The binder covered a stretch of β-sheet on an ester cyclase from Halobacteriales, together with the edge of a helix near the N-terminus. The strand at the centre of this surface ran from acidic side chains to aromatic and aliphatic ones, and neighbouring strands extended the patch. Every structure and outcome described here was computed, and none rests on a binding measurement.

Target sequence: MKAKEQQFVTEVWNEGNFDRIGDMVSEAYTGHWFGFEDEPVDFDGFKEFIRAVRTGFPDFEMDVEFMFAEEDMIAIGFTAVGTHEGEFMGVPPTGKAGDPVPGIMIHRFENGKVVEGWAVWDALGLMQQLGVIPEKFSLASFLETTLNLTKQDVLKRTGRKA

Starting nanobody (VHH) sequence: QVQLQESGGGLVQAGGSLRLSCAKSGRTSSVKIMGWFRQAPGKEREFVAAITLRFLLTNYADSVKGRFTILRDKGMNTAYLQMNSLEPEDTAVYYCAATTDVDIGGEDYDFWGQGTQVTVSS

Folding the sequences together gives this model.
């Protein structure tokens, strides 16, 4: 389990070898990604998310910080870094790079492949690094955040891209 | 190449406290976990405690749970072992260890200090 997780981080997340995903993740994959999607993420959704991350952050790099396992399950702590050079989740590129963004995931293995996953990552910290959400609450930060969200909505409605 | 330097060992009365320090230096960016092991005379080296440097997950031997606390500094260059309620059975050479492995439950470490003596008198 642990060697496969490290291999998946290296080959898929960090090198973009999407042809290798099916060797490590079951096509029956179900992902419970809290704070990202209320519905479970399937195999195709997982693959498309990795593509989206690498499109937004072409220099994306995930680093494993801890692992521990019990029976058929493994818990993984990771950090991720990258420069925001492409569109990501509706946010136009900001050119910003920041501190490592932490996350935790749990994977269940069946027949040597990941078949179910649970994940949480610091989406708030990422949005703060990108300037979408303020790092400290204040009236000025509140107004700036409101203006940024309104600008993003206007750009989407007019079809304009940065 | 990682170098580990322990300090803080010494003589203490039973029931007392002692704090060990371990500084890492050299090419340390890949170190993920730091820990402490101990070896009493005539015994095998045994695991005491470990900490993941970034996420602060900890692991303790059953014999020290509730009495010992492993910590690290914000710069992730120094690990500490706070030892409270010390017993004569805690007398040992304490070794700092570090690894690039990410498994908090593992006991195979890549780098080792020279050790510091802790003696608990009755």
């Amino acid at each position: 389990m642990k060697a496969k997780e490290q291999q998946f981080v290296t080959e898929v997340w960090n090198e973009g070898n999407f042809d290798r995903i099916g060797d490590m993740v079951s096509e029956a994959y179900t992902g419970h990604w809290f704070g990202f999607e209320d519905e479970p993420v399937d195999f195709d959704g997982f693959k498309e998310f990795i593509r989206a991350v690498r499109t937004g952050f072409p220099d994306f790099e995930m680093d494993v910080e801890f692992m521990f396992a019990e029976e058929d399950m493994i818990a993984i702590g990771f950090t991720a870094v990258g420069t925001h050079e492409g569109e990501f989740m509706g946010v136009p590129p900001t050119g910003k790079a920041g501190d490592p963004v932490p996350g935790i995931m749990i994977h269940r293995f069946e027949n040597g492949k990941v078949v179910e996953g649970w994940a949480v990552w610091d989406a708030l910290g990422l949005m703060q690094q990108l300037g979408v959400i303020p790092e400290k609450f204040s009236l000025a930060s509140f107004l700036e955040t409101t203006l940024n969200l309104t600008k993003q909505d206007v750009l989407k409605r007019t079809g304009r891209k940065a | 190449q990682v170098q580990l330097q322990e300090s803080g060992g010494g003589l203490v009365q039973a029931g007392g406290s002692l704090r060990l320090s371990c500084a890492k230096s050299g090419r340390t960016s890949s170190v993920k976990i730091m820990g402490w092991f101990r070896q009493a005379p005539g015994k095998e080296r045994e695991f005491v405690a470990a900490i993941t440097l970034r996420f602060l997950l900890t692991n303790y031997a059953d014999s020290v749970k509730g009495r010992f606390t492993i910590l690290r500094d914000k710069g992730m260059n120094t690990a500490y072992l706070q030892m409270n309620s010390l017993e004569p059975e805690d007398t040992a050479v304490y070794y700092c260890a570090a690894t690039t492995d990410v498994d908090i439950g593992g006991e195979d470490y890549d780098f080792w200090g020279q050790g510091t003596q802790v003696t608990v008198s009755s």

Residues were numbered sequentially along each chain rather than by an antibody scheme. The nanobody approached the target through all three complementarity-determining regions (CDRs). Each candidate was made from, and compared with, the parent sequence, meaning the best design up to that point. Edits always refer to the binder.

## Candidate 1: K32N

In CDR1, K32 formed salt bridges with the target's D63 and E65. Its replacement by asparagine was predicted to be very harmful, and the variant could not be placed reliably on the target. Asparagine is shorter and uncharged, so it probably could neither span nor neutralize this acidic pair.

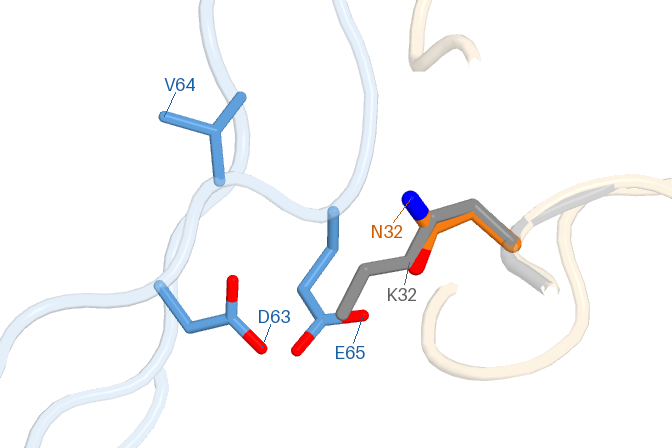
K32N is laid onto the parent's pose beside target D63, V64 and E65, with the old side chain in gray, the new one in orange and target residues in blue, as in all close-ups. Here and below, any dashes link polar atoms that lie close in one sampled model; some don't hold up in repeat predictions, and the text doesn't count them.

## Candidate 2: T52K/F55E/I104A

In CDR2, F55 lay against the target's E65, F66, G77, F78, P102 and I104, while T52 grazed target F66. The binder's own I104, in CDR3, made only marginal contact with target M67. The calculation strongly disfavored the triple edit and gave no dependable binding mode. A carboxylate on a largely nonpolar patch, next to target E65, was a plausible cause, although the edits could not be separated.

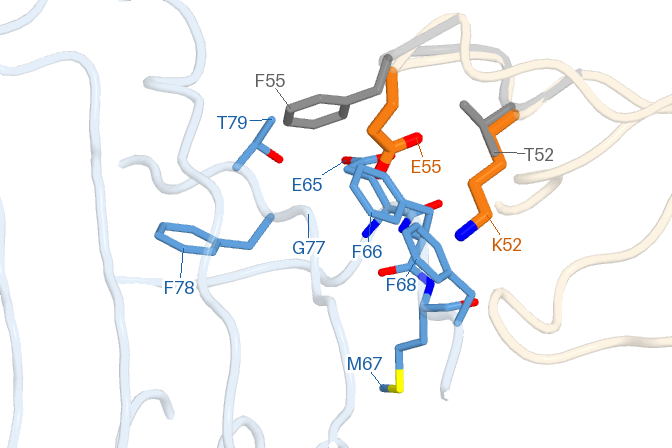
F55E and T52K are laid onto the parent's pose near target E65, F66, F68 and G77.

## Candidate 3: T52A

Here T52, at the fringe of target F66, was changed alone. The candidate ranked better and became the parent sequence. A52 made only glancing contact with target E65 and F66, which did not explain the gain, though a smaller side chain may have let the surrounding loops settle. In this model, binder I104 rested on target F68 and made a backbone hydrogen bond with target M67.

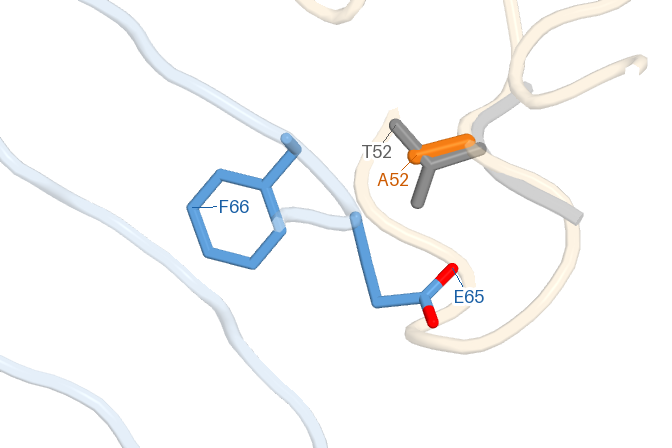
T52A is shown beside target E65 and F66.

## Candidate 4: K32R/F55M/I104L

These conservative edits altered the lysine bridging target D63 and E65, the phenylalanine spanning the sheet and the isoleucine on target F68. The candidate was predicted to bind much more weakly. R32 paired with target E65 but not D63, M55 no longer reached target F78 or P102, and L104 kept the backbone bond but left target F68. A52 leaned more closely on target F66. Preserving charge and hydrophobicity was apparently insufficient when shapes changed, though no single edit could be blamed.

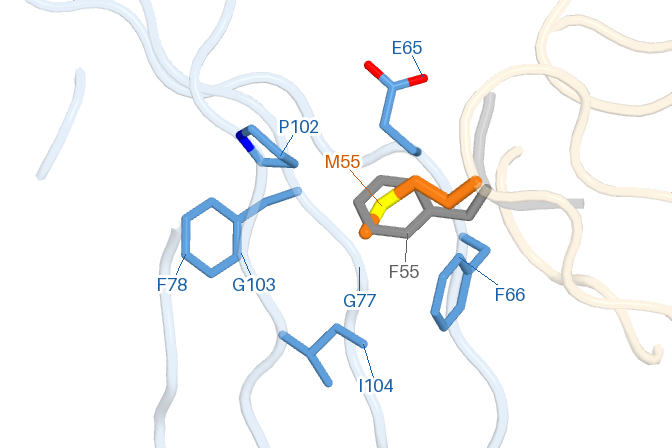
F55M is shown among target E65, F66, G77, F78, P102 and I104.

## Candidate 5: K32R/L57A/I104N

The edit at the salt-bridging K32 was joined by changes to binder L57, which lay in CDR2 against target F66 and F68, and binder I104, which also touched that F68. The combination was expected to reduce affinity sharply, and no trustworthy complex emerged. Withdrawing nonpolar cover from the target's aromatic rings may have contributed, as may the altered geometry at position 32.

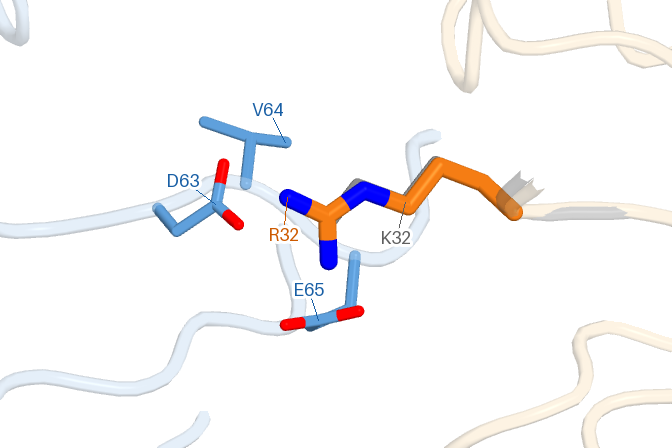
K32R is laid onto the parent's pose beside target D63, V64 and E65.

## Candidate 6: I104M

Binder I104, bonded through its backbone to target M67 and resting on target F68, was exchanged for methionine. The edit was predicted to be harmless but brought no gain, so the parent sequence was kept. M104 preserved the hydrogen bond and shifted its side-chain contact to target F66, perhaps trading one aromatic partner for an equivalent one.

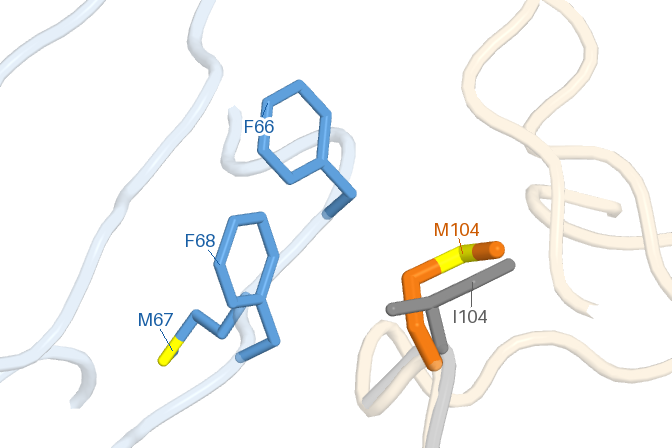
I104M is shown with target F66, M67 and F68.

## Candidate 7: F55V

Valine replaced the ring of F55, which stretched from target E65 and F66 across G77 to P102 and I104. This candidate ranked far worse and had no reliably modelled pose. Because the edit stood alone, it indicated that hydrophobicity by itself was inadequate here. Glycine has no side chain, so target G77 probably left a hollow that a flat ring could fill and a short, branched group could not.

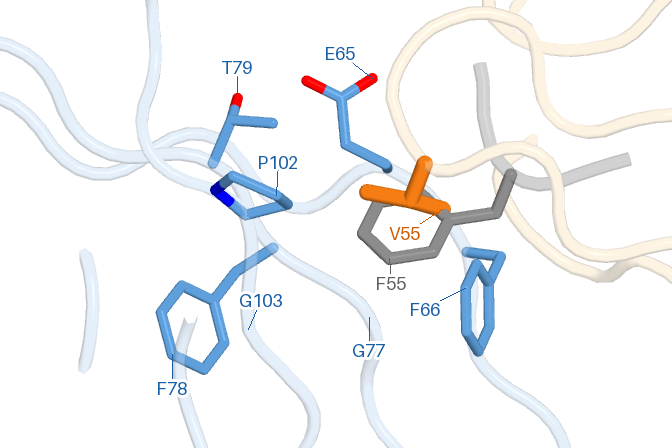
F55V is shown near target F66, G77, F78 and P102.

## Candidate 8: K32R/F55N/V102T

Along with K32 at the acidic pair and F55 over target G77, this candidate altered V102 in CDR3. That valine lay along target V64, E65, F66 and M67 and made a backbone hydrogen bond with M67. Much weaker binding was predicted, and the placement of the nanobody became uncertain. Two nonpolar contact residues had turned polar, which would be costly to bury, but their effects were confounded with that of K32R.

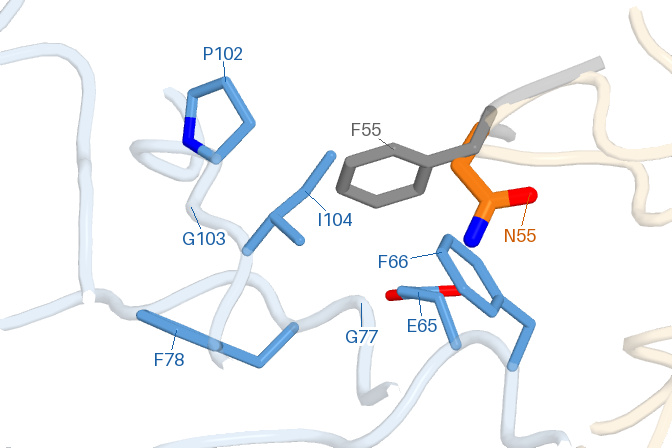
F55N is laid onto the parent's pose among target F66, G77, F78 and P102.

## Candidate 9: F55W/V102H/I104R

Larger residues replaced binder F55 on the sheet, V102 along the central strand and I104 at target F68. The calculation heavily disfavored the set and found no convincing arrangement of the two proteins. Crowding or the new positive charge could have been responsible, so tryptophan at position 55 was not judged in isolation.

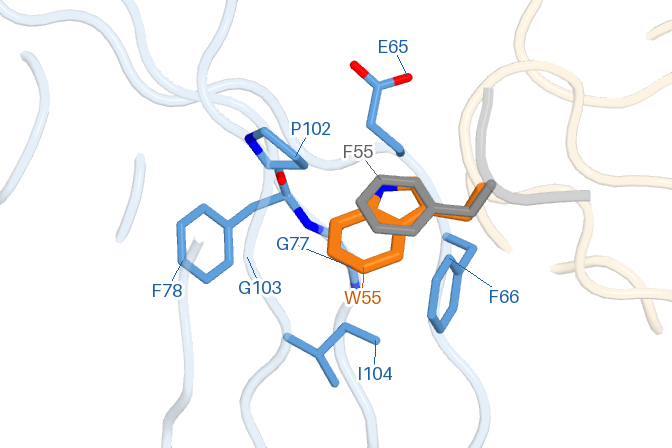
F55W is laid onto the parent's pose among target F66, G77, F78 and P102.

## Candidate 10: V102P

Proline replaced binder V102, which ran along target V64 to M67. The edit was expected to enhance affinity and was carried forward. The new proline retained contact with target V64, F66 and M67 and reached Q6 in the helix, while contact with E65 dropped away. The backbone bond to M67 survived, implying that it used the carbonyl, since proline has no amide hydrogen. The ring may also have stiffened CDR3 in a shape suited to the strand.

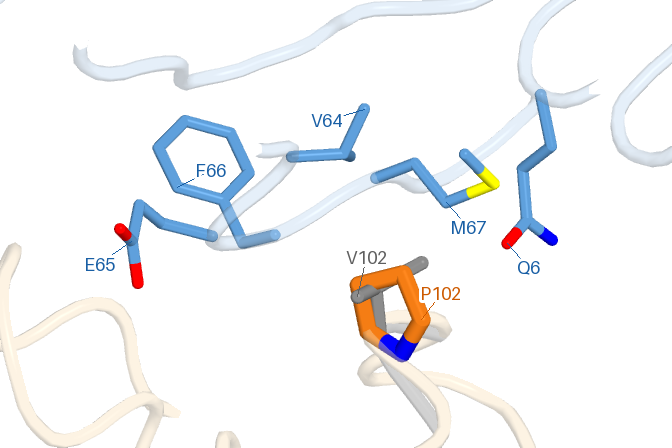
V102P is shown against target Q6, V64, F66 and M67.

## Candidate 11: L57V

L57, the binder's contact with target F66 and F68, was shortened to valine. The candidate ranked about level with the parent sequence, which was retained. V57 still touched both rings, suggesting that a somewhat smaller aliphatic group could serve equally well.

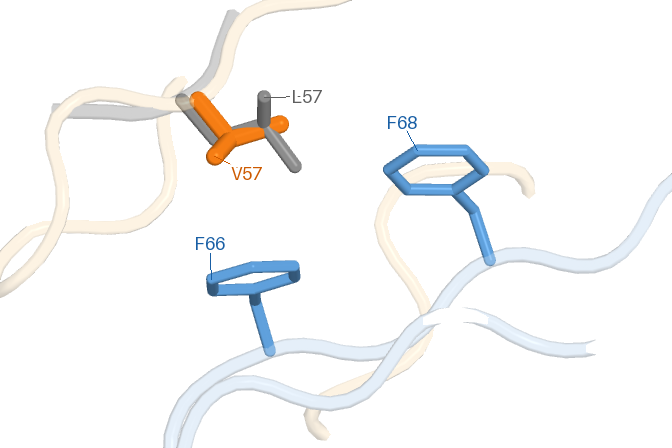
L57V is shown beside target F66 and F68.

## Candidate 12: R54S

In CDR2, R54 lay against target E65 and T79 and formed a salt bridge with E65. Serine left the predicted affinity essentially unchanged and was not adopted. S54 lost the contact with T79 but hydrogen-bonded to target E65, which the binder's P102 now also touched. The arginine's charge therefore seemed dispensable, perhaps because K32 already served the same glutamate.

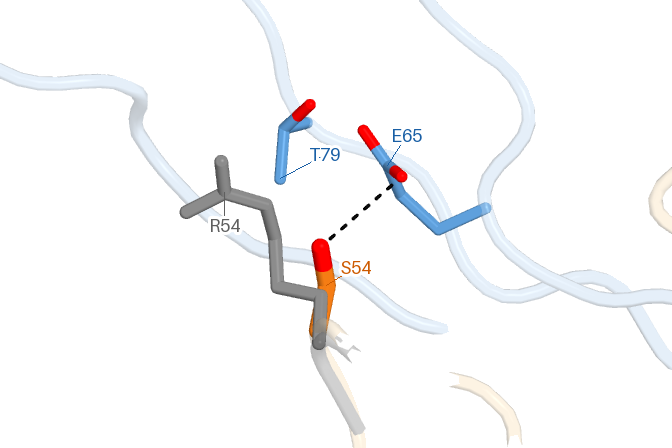
R54S is shown with target E65 and T79.

## Candidate 13: L56A/T100R/G105E

None of these residues, L56 in CDR2 or T100 and G105 in CDR3, had persistent contact with the target. The candidate was predicted to bind more tightly and became the parent sequence. A56 and R100 remained out of steady contact, whereas E105 formed a salt bridge with target K2, lay against F68 and hydrogen-bonded to the backbone of A69. Binder P102 also regained target E65. G105E offered the most visible explanation, joining binder D103 at the same target lysine, but it was never tested alone and the other edits may have acted indirectly.

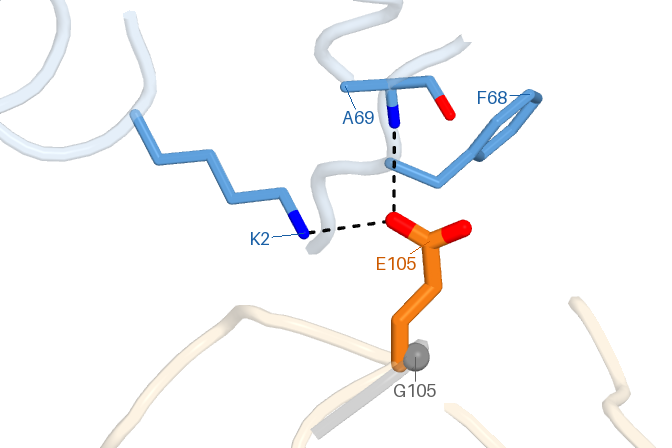
G105E is shown with target K2, F68 and A69.

## Candidate 14: K32Y/R54K/I104L

In the parent sequence, K32 bridged target D63 and E65, R54 touched target E65 and T79 without its earlier salt bridge, and binder I104 contacted target M67 and F68. The triple edit ranked worse. Y32 and K54 each merely rested on target E65, L104 kept the isoleucine's contacts, and A52 drew closer to target F66. Loss of the salt bridges at position 32 was the likeliest cause, in keeping with K32N, although the other edits could not be excluded.

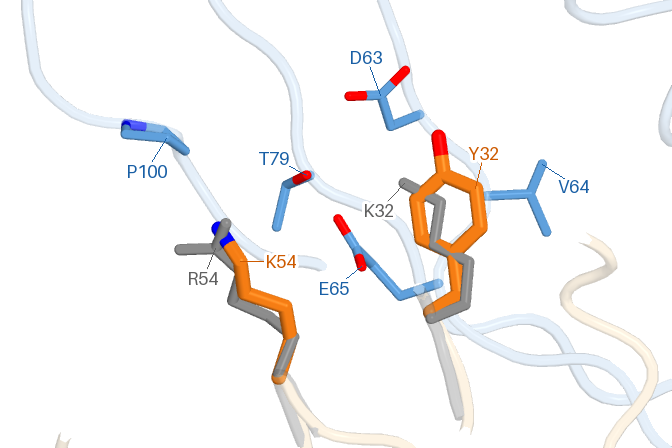
K32Y and R54K are shown near target D63, E65 and T79.

## Candidate 15: I104K

Lysine took the place of binder I104 at target M67 and F68. A large loss of affinity was predicted. K104 kept both the backbone bond and the contact with F68, so the contacts did not account for the result. One possibility was that a positive charge was poorly accommodated on this nonpolar surface, where uncharged methionine had been tolerated.

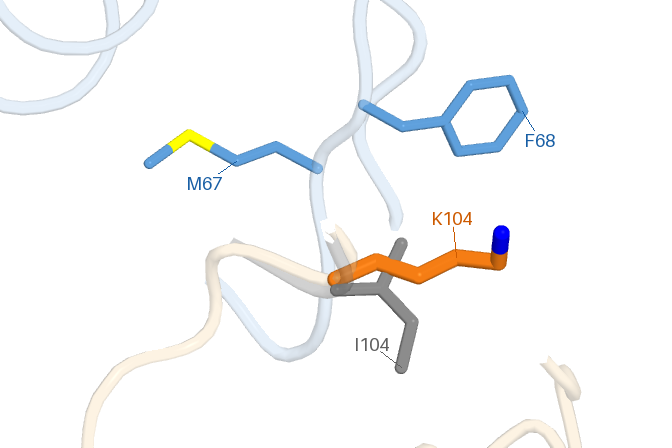
I104K is shown with target M67 and F68.

## Candidate 16: L57G

Glycine removed the side chain with which L57 covered target F66 and F68. The calculation strongly disfavored the edit. G57 had no lasting target contact, and F55 lost target F78, although A52 moved against target F66. Since valine had been tolerated, the position appeared to need some nonpolar bulk, and glycine may also have loosened the loop that presented F55.

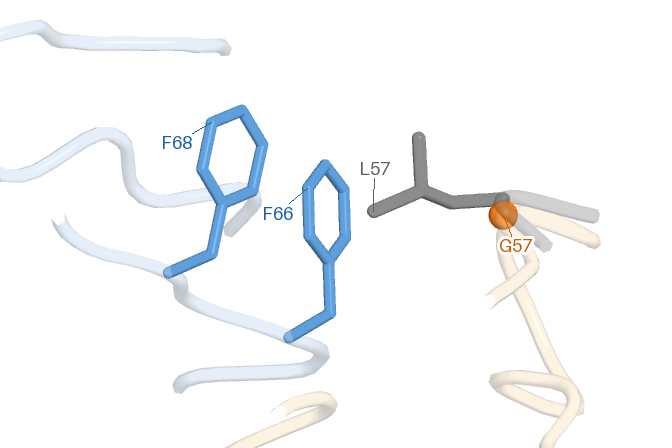
L57G is shown beside target F66 and F68.

## The final design and the target's preferences

The best design overall was candidate 13, which differed from the start by T52A/L56A/T100R/V102P/G105E. It ranked far better than the starting nanobody, and its interface was modelled with confidence.

Final sequence: QVQLQESGGGLVQAGGSLRLSCAKSGRTSSVKIMGWFRQAPGKEREFVAAIALRFALTNYADSVKGRFTILRDKGMNTAYLQMNSLEPEDTAVYYCAATRDPDIEGEDYDFWGQGTQVTVSS

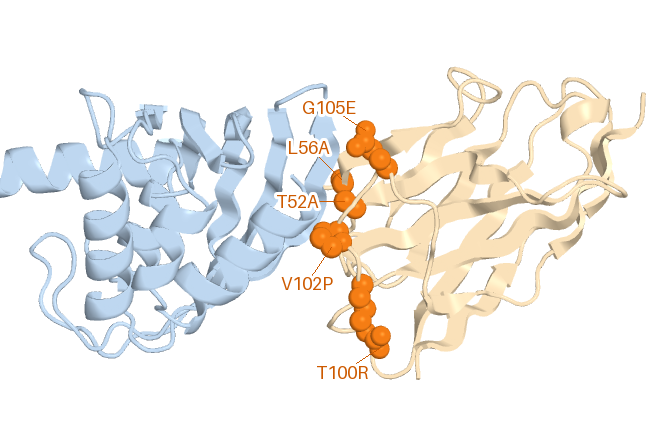
The final complex is shown with the target in pale blue, the binder in pale orange and the side chains that differ from the start as orange spheres.

The predictions favored a nonpolar centre flanked by complementary charges. At the centre, they favored phenylalanine at binder position 55 over target G77, leucine or valine at 57 against target F66 and F68, and an uncharged, nonpolar residue such as isoleucine or methionine at 104. Proline was preferred to valine at 102, with the backbones of 102 and 104 both bonded to target M67. On the flanks, they favored lysine at 32 for target D63 and E65, and the best design met target K2 with acidic residues at 103 and 105, though neither was varied alone. Alanine was preferred to threonine at 52, and position 54 accepted either arginine or serine.

The calculations argued against removing the charge at 32, shrinking the ring at 55, stripping the side chain from 57 or placing lysine at 104. Every candidate that altered K32 or F55 ranked worse, so these were the residues the predictions most consistently favored keeping.